The target is a glutaredoxin domain-containing protein from Actinomycetota: MSEIVLYGADWCGDCRRAKAWLREHEVPFTDVDVEHDDAARDKAIEIAGGRKNIPVIVLPDGAVLVEPTTTQLAQAIKR

The starting binder is an antibody Fv: VH: EVQLQQSGAELVKPGASVKLSCTASGFTIYSQEIHWVKQRPEQGLEWIGRIKAGAGSTKYDPKFQGKATITADTSSNTAYLQLSSLTSEDTAVYYCARFSNEAYWGQGTTLTVSS VL: DIVLTQSQKFMSTSVGDRVSVTCKASQNVNSFLAWYQQKPGQSPKALIYSATSRHSGVPDRFTGSGSGTDFTLTISNVQSEDLAEYFCQQDESTYLTFGGGTKLEIK

The site combines helical residues (G13, D14, R16, R17, A20, E24, R41) with loop residues (W11, C12, E35, K52, N53, I54, E67). Initially, VH faces the loops and D14, while VL faces the helix running from D14 to A20. Binder residues are marked VH or VL and numbered sequentially along each chain; unmarked residues are the target's. Every structure and outcome here comes from computation, and none from experiment.

The first design makes VH K52->I and VH A55->Y in CDR-H2 and is a far poorer predicted binder than the start. The lysine lay against W11, paired with D14 and E67, and hydrogen-bonded to the I54 backbone. Isoleucine cannot supply that polar chemistry, and tyrosine may crowd target K52 and N53, but no reliable complex emerges to check either idea.

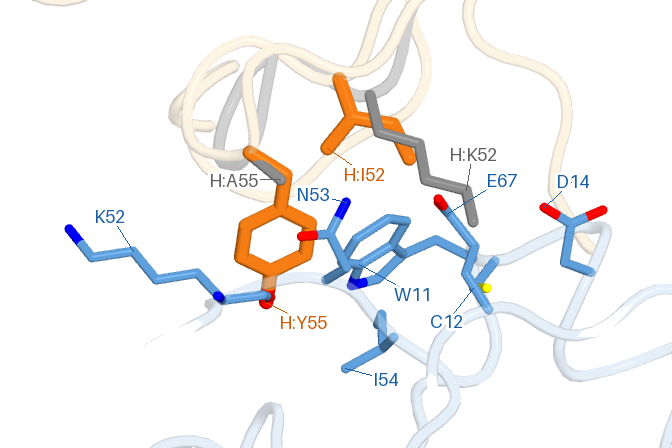
VH K52->I and VH A55->Y near W11, D14, N53 and E67, with old side chains gray, new ones orange and target residues blue. Dashes in these pictures mark polar contacts in a single prediction; only those that persist from model to model count as bonds in the text.

Combining VH S31->V, VH F99->D and VL E92->D is predicted to impair binding severely. Valine lacks the hydroxyl that bonded to E35, while the other two positions only grazed R16 and R17. The binder's placement becomes uncertain, and no single mutation can be blamed.

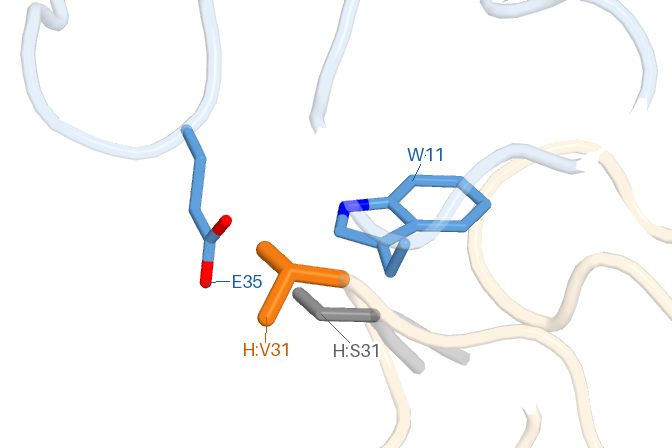
VH S31->V beside W11 and E35.

VH Q32->A with VH G54->D is predicted to be beneficial and becomes the current lead. Alanine skims W11, as glutamine did. The CDR-H2 aspartate forms a salt bridge with R41 and rests against target K52, plausibly suiting this basic patch, although neither mutation is tested alone. VH Y30 gains a hydrogen bond to R41 and the VH F99 backbone one to R16, while VH S31 releases E35.

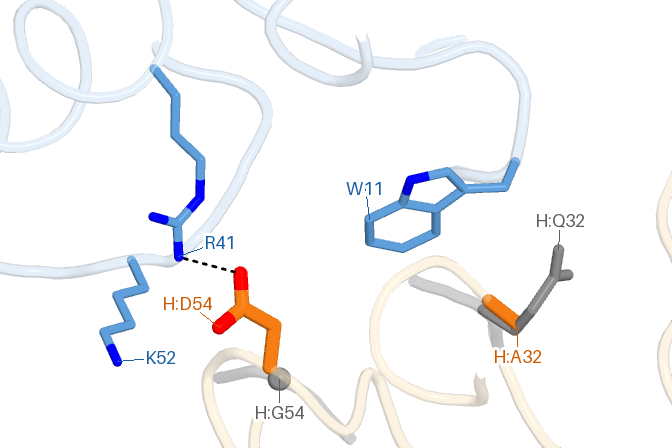
VH Q32->A and VH G54->D with W11, R41 and target K52.

VH A32->P plus VL D91->G is predicted to be strongly deleterious, yielding no trustworthy complex. Glycine removes the CDR-L3 salt bridge to R16, and proline may distort CDR-H1 near W11.

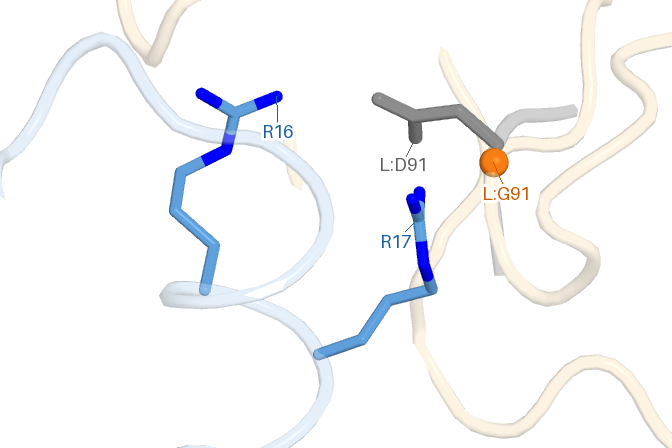
VL D91->G beside R16 and R17.

VH Y30->T alone is predicted to improve binding and is carried forward. It gives up the hydrogen bond to R41 for a faint contact with W11. VH S31 regains E35 but lies less closely against W11, and VH F99 loses its bond to R16. Perhaps the smaller residue lets CDR-H1 settle better; the contacts give no clear answer.

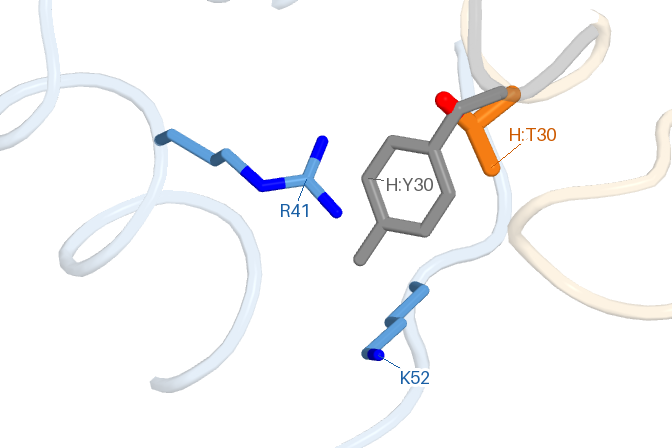
VH Y30->T with R41 and target K52.

The design with VH A32->Y, VH D54->E and VL N28->S is a poorer predicted binder than the current lead. It looks attractive locally: tyrosine leans on W11, and the longer acid pairs with both R41 and target K52. However, VH E33 slips off C12, VL F32 leaves its contact with R17, and the serine drops a marginal contact with E24. Added contacts need not mean a better interface.

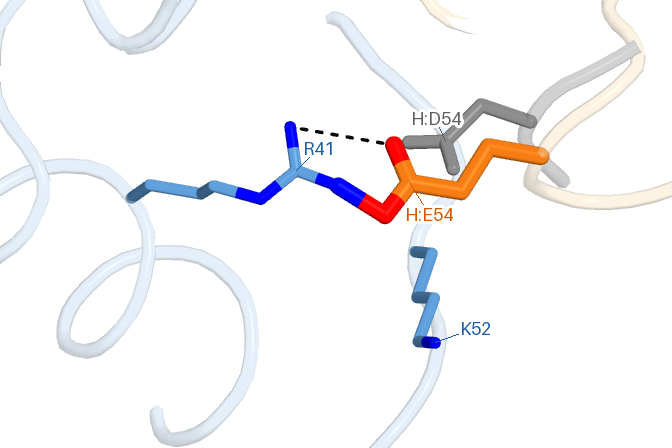
VH D54->E near R41 and target K52.

Pairing VH A32->Y with VL S93->E is predicted to weaken binding greatly. The glutamate only brushes R17, like the serine before it. Tyrosine again meets W11, and the same C12 and R17 contacts disappear, suggesting that its bulk shifts the neighboring loops.

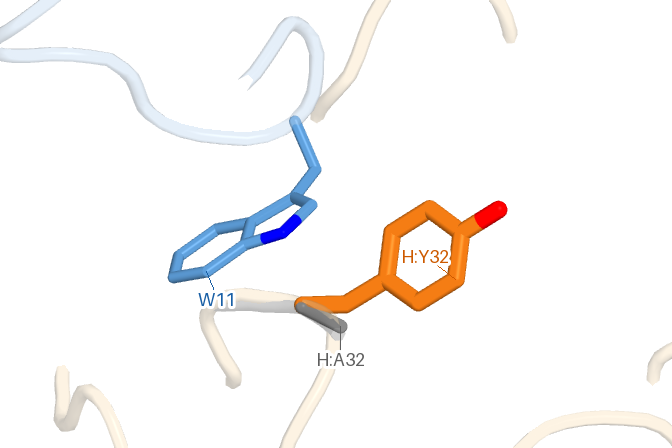
VH A32->Y beside W11.

VH S31->D, VH E33->L and VL S93->Y together are predicted to be highly deleterious, and the binding geometry is unresolved. Aspartate would face the like-charged E35. Leucine cannot keep the glutamate's hydrogen bond to the G13 backbone, and tyrosine adds bulk near R17.

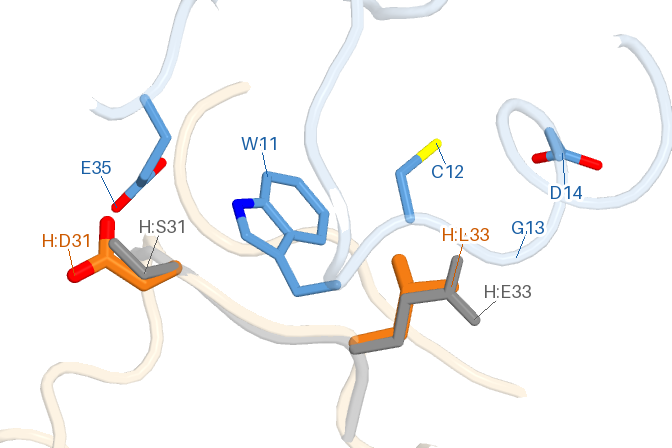
VH S31->D and VH E33->L near W11, C12, G13, D14 and E35, with the variant laid onto the earlier design's pose.

VH E33->H with VL F32->Y gives a much poorer predicted binder, again without a dependable complex. The glutamate sat uncomfortably near acidic D14, but it also fitted against W11 and C12 and bonded to G13, which histidine may not reproduce. The tyrosine adds a hydroxyl where phenylalanine covered R16, R17 and A20.

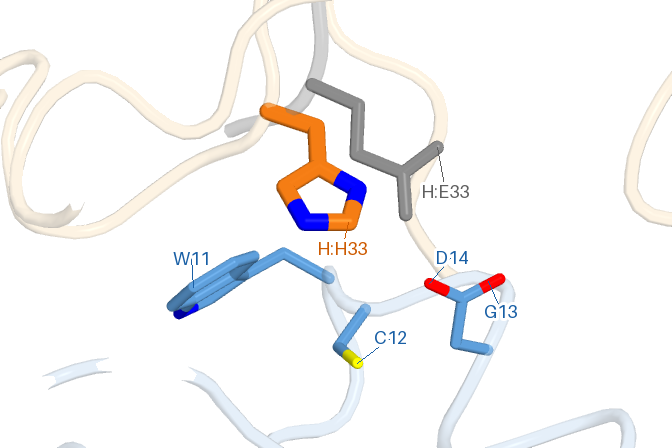
VH E33->H with W11, C12, G13 and D14.

The combination of VH S31->Y, VH A32->H and VH S100->R is predicted to impair binding. The CDR-H3 arginine, replacing a serine that skimmed R16, reaches D10 and W11 and pairs with E35. Tyrosine trades the hydrogen bond to E35 for contact with W11, histidine stays peripheral, and VL F32 loses R17. Three larger side chains around W11 may be too many.

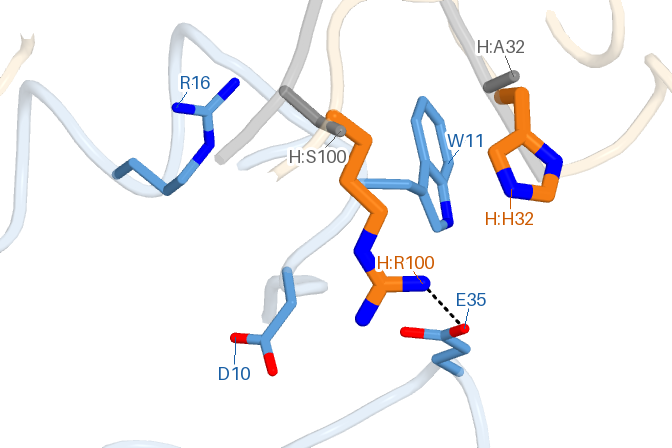
VH A32->H and VH S100->R near D10, W11, R16 and E35.

VH S57->I is predicted to weaken binding. This CDR-H2 serine donated a hydrogen bond to E67; isoleucine instead lies against N53, which VH A55 no longer contacts. VH R50 picks up a salt bridge to E67, apparently without making up for the lost hydroxyl.

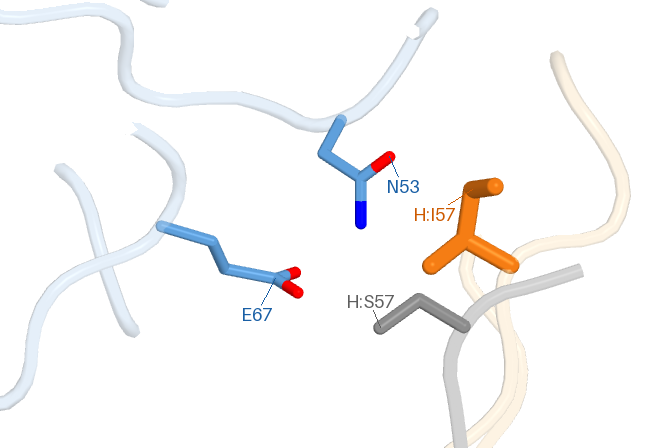
VH S57->I with N53 and E67.

VL D91->F is predicted to be deleterious. Its backbone hydrogen bond to R17 survives, but the salt bridge to R16 goes. Because this mutation stands alone, it is good evidence that the acid matters.

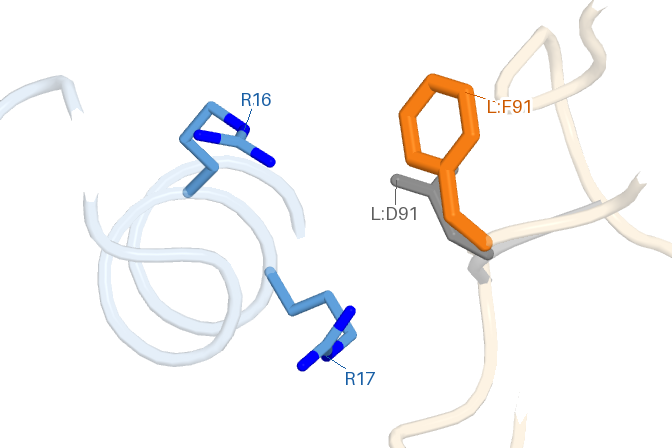
VL D91->F beside R16 and R17.

VL N30->I is predicted to be neutral, so the current lead stays. Both side chains sit at the CDR-L1 rim, just within reach of E24. VL F32 loses R17 here too, suggesting that this contact alone does not explain the earlier setbacks.

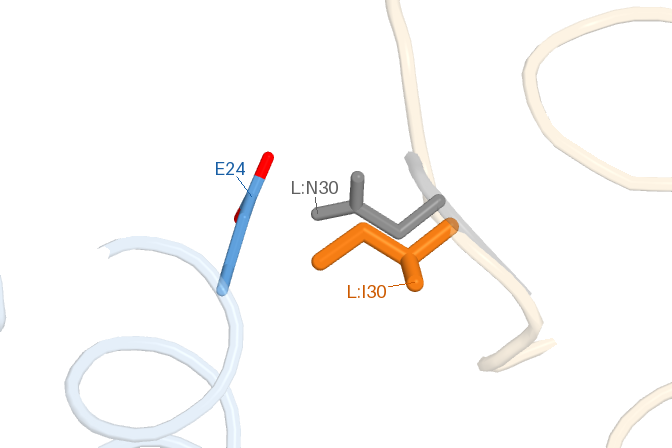
VL N30->I near E24.

VH E33->Y, VH S57->T and VH S100->R are together predicted to impair binding sharply, leaving no credible arrangement to inspect. Threonine keeps a hydroxyl for E67, and the arginine has appeared in a well-defined complex before. Suspicion therefore falls on replacing the glutamate beside W11, C12 and G13, though this remains an inference.

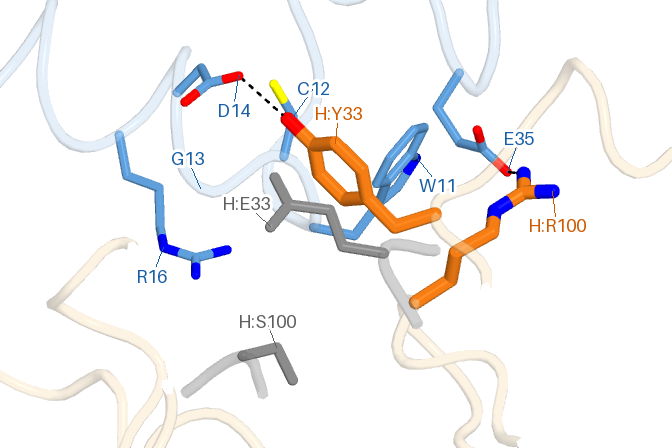
VH E33->Y and VH S100->R near W11, G13, D14, R16 and E35.

The design carrying VH A55->S, VL N30->I and VL E92->A is a better predicted binder and becomes the current lead. Serine stays against target K52 and N53, a polar setting that may suit it. Isoleucine now grazes A20 as well as E24, and alanine remains at the edge of R17. These small changes do not explain the gain. Since the isoleucine was neutral alone, the other mutations or the combination probably account for it.

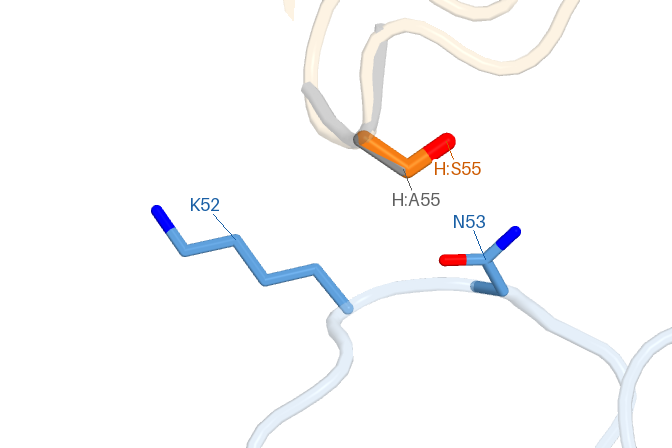
VH A55->S beside target K52 and N53.

VL F32->Y with VL S93->K is predicted to weaken binding. Tyrosine keeps A20 but loses the phenylalanine's contact with R16. Lysine approaches R17 and E24 without forming a salt bridge, and VH S31 loses its bond to E35. Either mutation could be responsible.

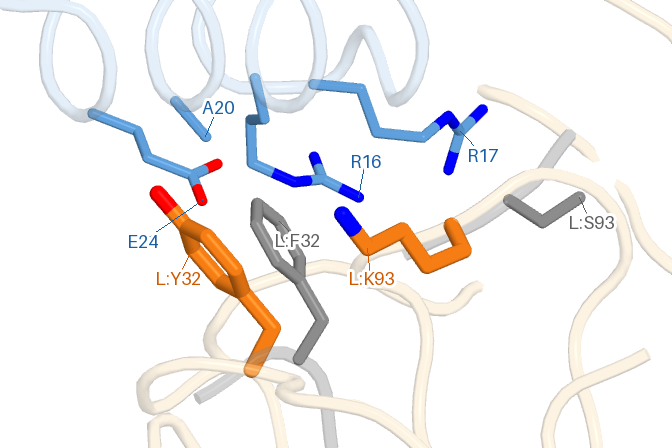
VL F32->Y and VL S93->K with R16, R17, A20 and E24.

The best design, a far better predicted binder than the start with a confidently modelled interface, carries VH Y30->T, VH Q32->A, VH G54->D, VH A55->S, VL N30->I and VL E92->A: VH: EVQLQQSGAELVKPGASVKLSCTASGFTITSAEIHWVKQRPEQGLEWIGRIKADSGSTKYDPKFQGKATITADTSSNTAYLQLSSLTSEDTAVYYCARFSNEAYWGQGTTLTVSS VL: DIVLTQSQKFMSTSVGDRVSVTCKASQNVISFLAWYQQKPGQSPKALIYSATSRHSGVPDRFTGSGSGTDFTLTISNVQSEDLAEYFCQQDASTYLTFGGGTKLEIK

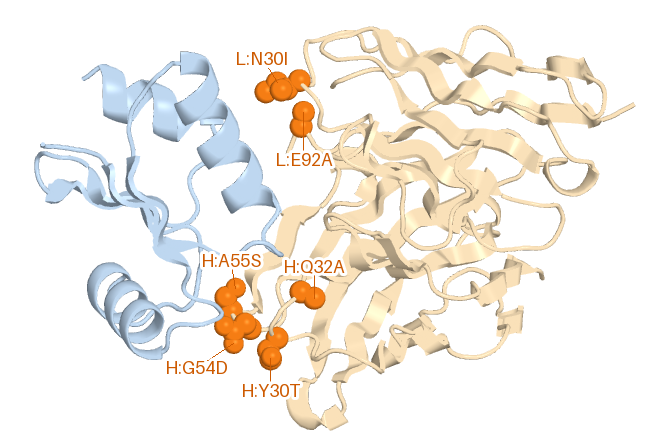
The final complex, with the target pale blue, the binder pale orange and side chains that differ from the start as orange spheres.

Against this target, the predictions favor keeping a charged, hydrogen-bonded core and adjusting its edges. VH R50 and VH K52 supply positive charge to D14 and E67, with the lysine also engaging W11 and the I54 backbone. VH E33 fits against W11, C12 and G13 despite the nearby D14. Small hydroxyl side chains at VH 31 and VH 57 serve E35 and E67. On the helix, the favored partners are an acid at VL 91 for R16 and phenylalanine at VL 32 over R16 and A20.

Around that core, the predictions favor compact residues at VH 30, 32 and 55, and aspartate at VH 54 facing the basic patch, where it finally pairs with target K52. They argue against adding bulk around W11, replacing VH E33, or trading the polar partners of D14, R16 and E67 for hydrophobic ones. The firmest evidence comes from the single mutations at VH 30, VH 57 and VL 91; the other preferences rest on combined mutations or modelled contacts.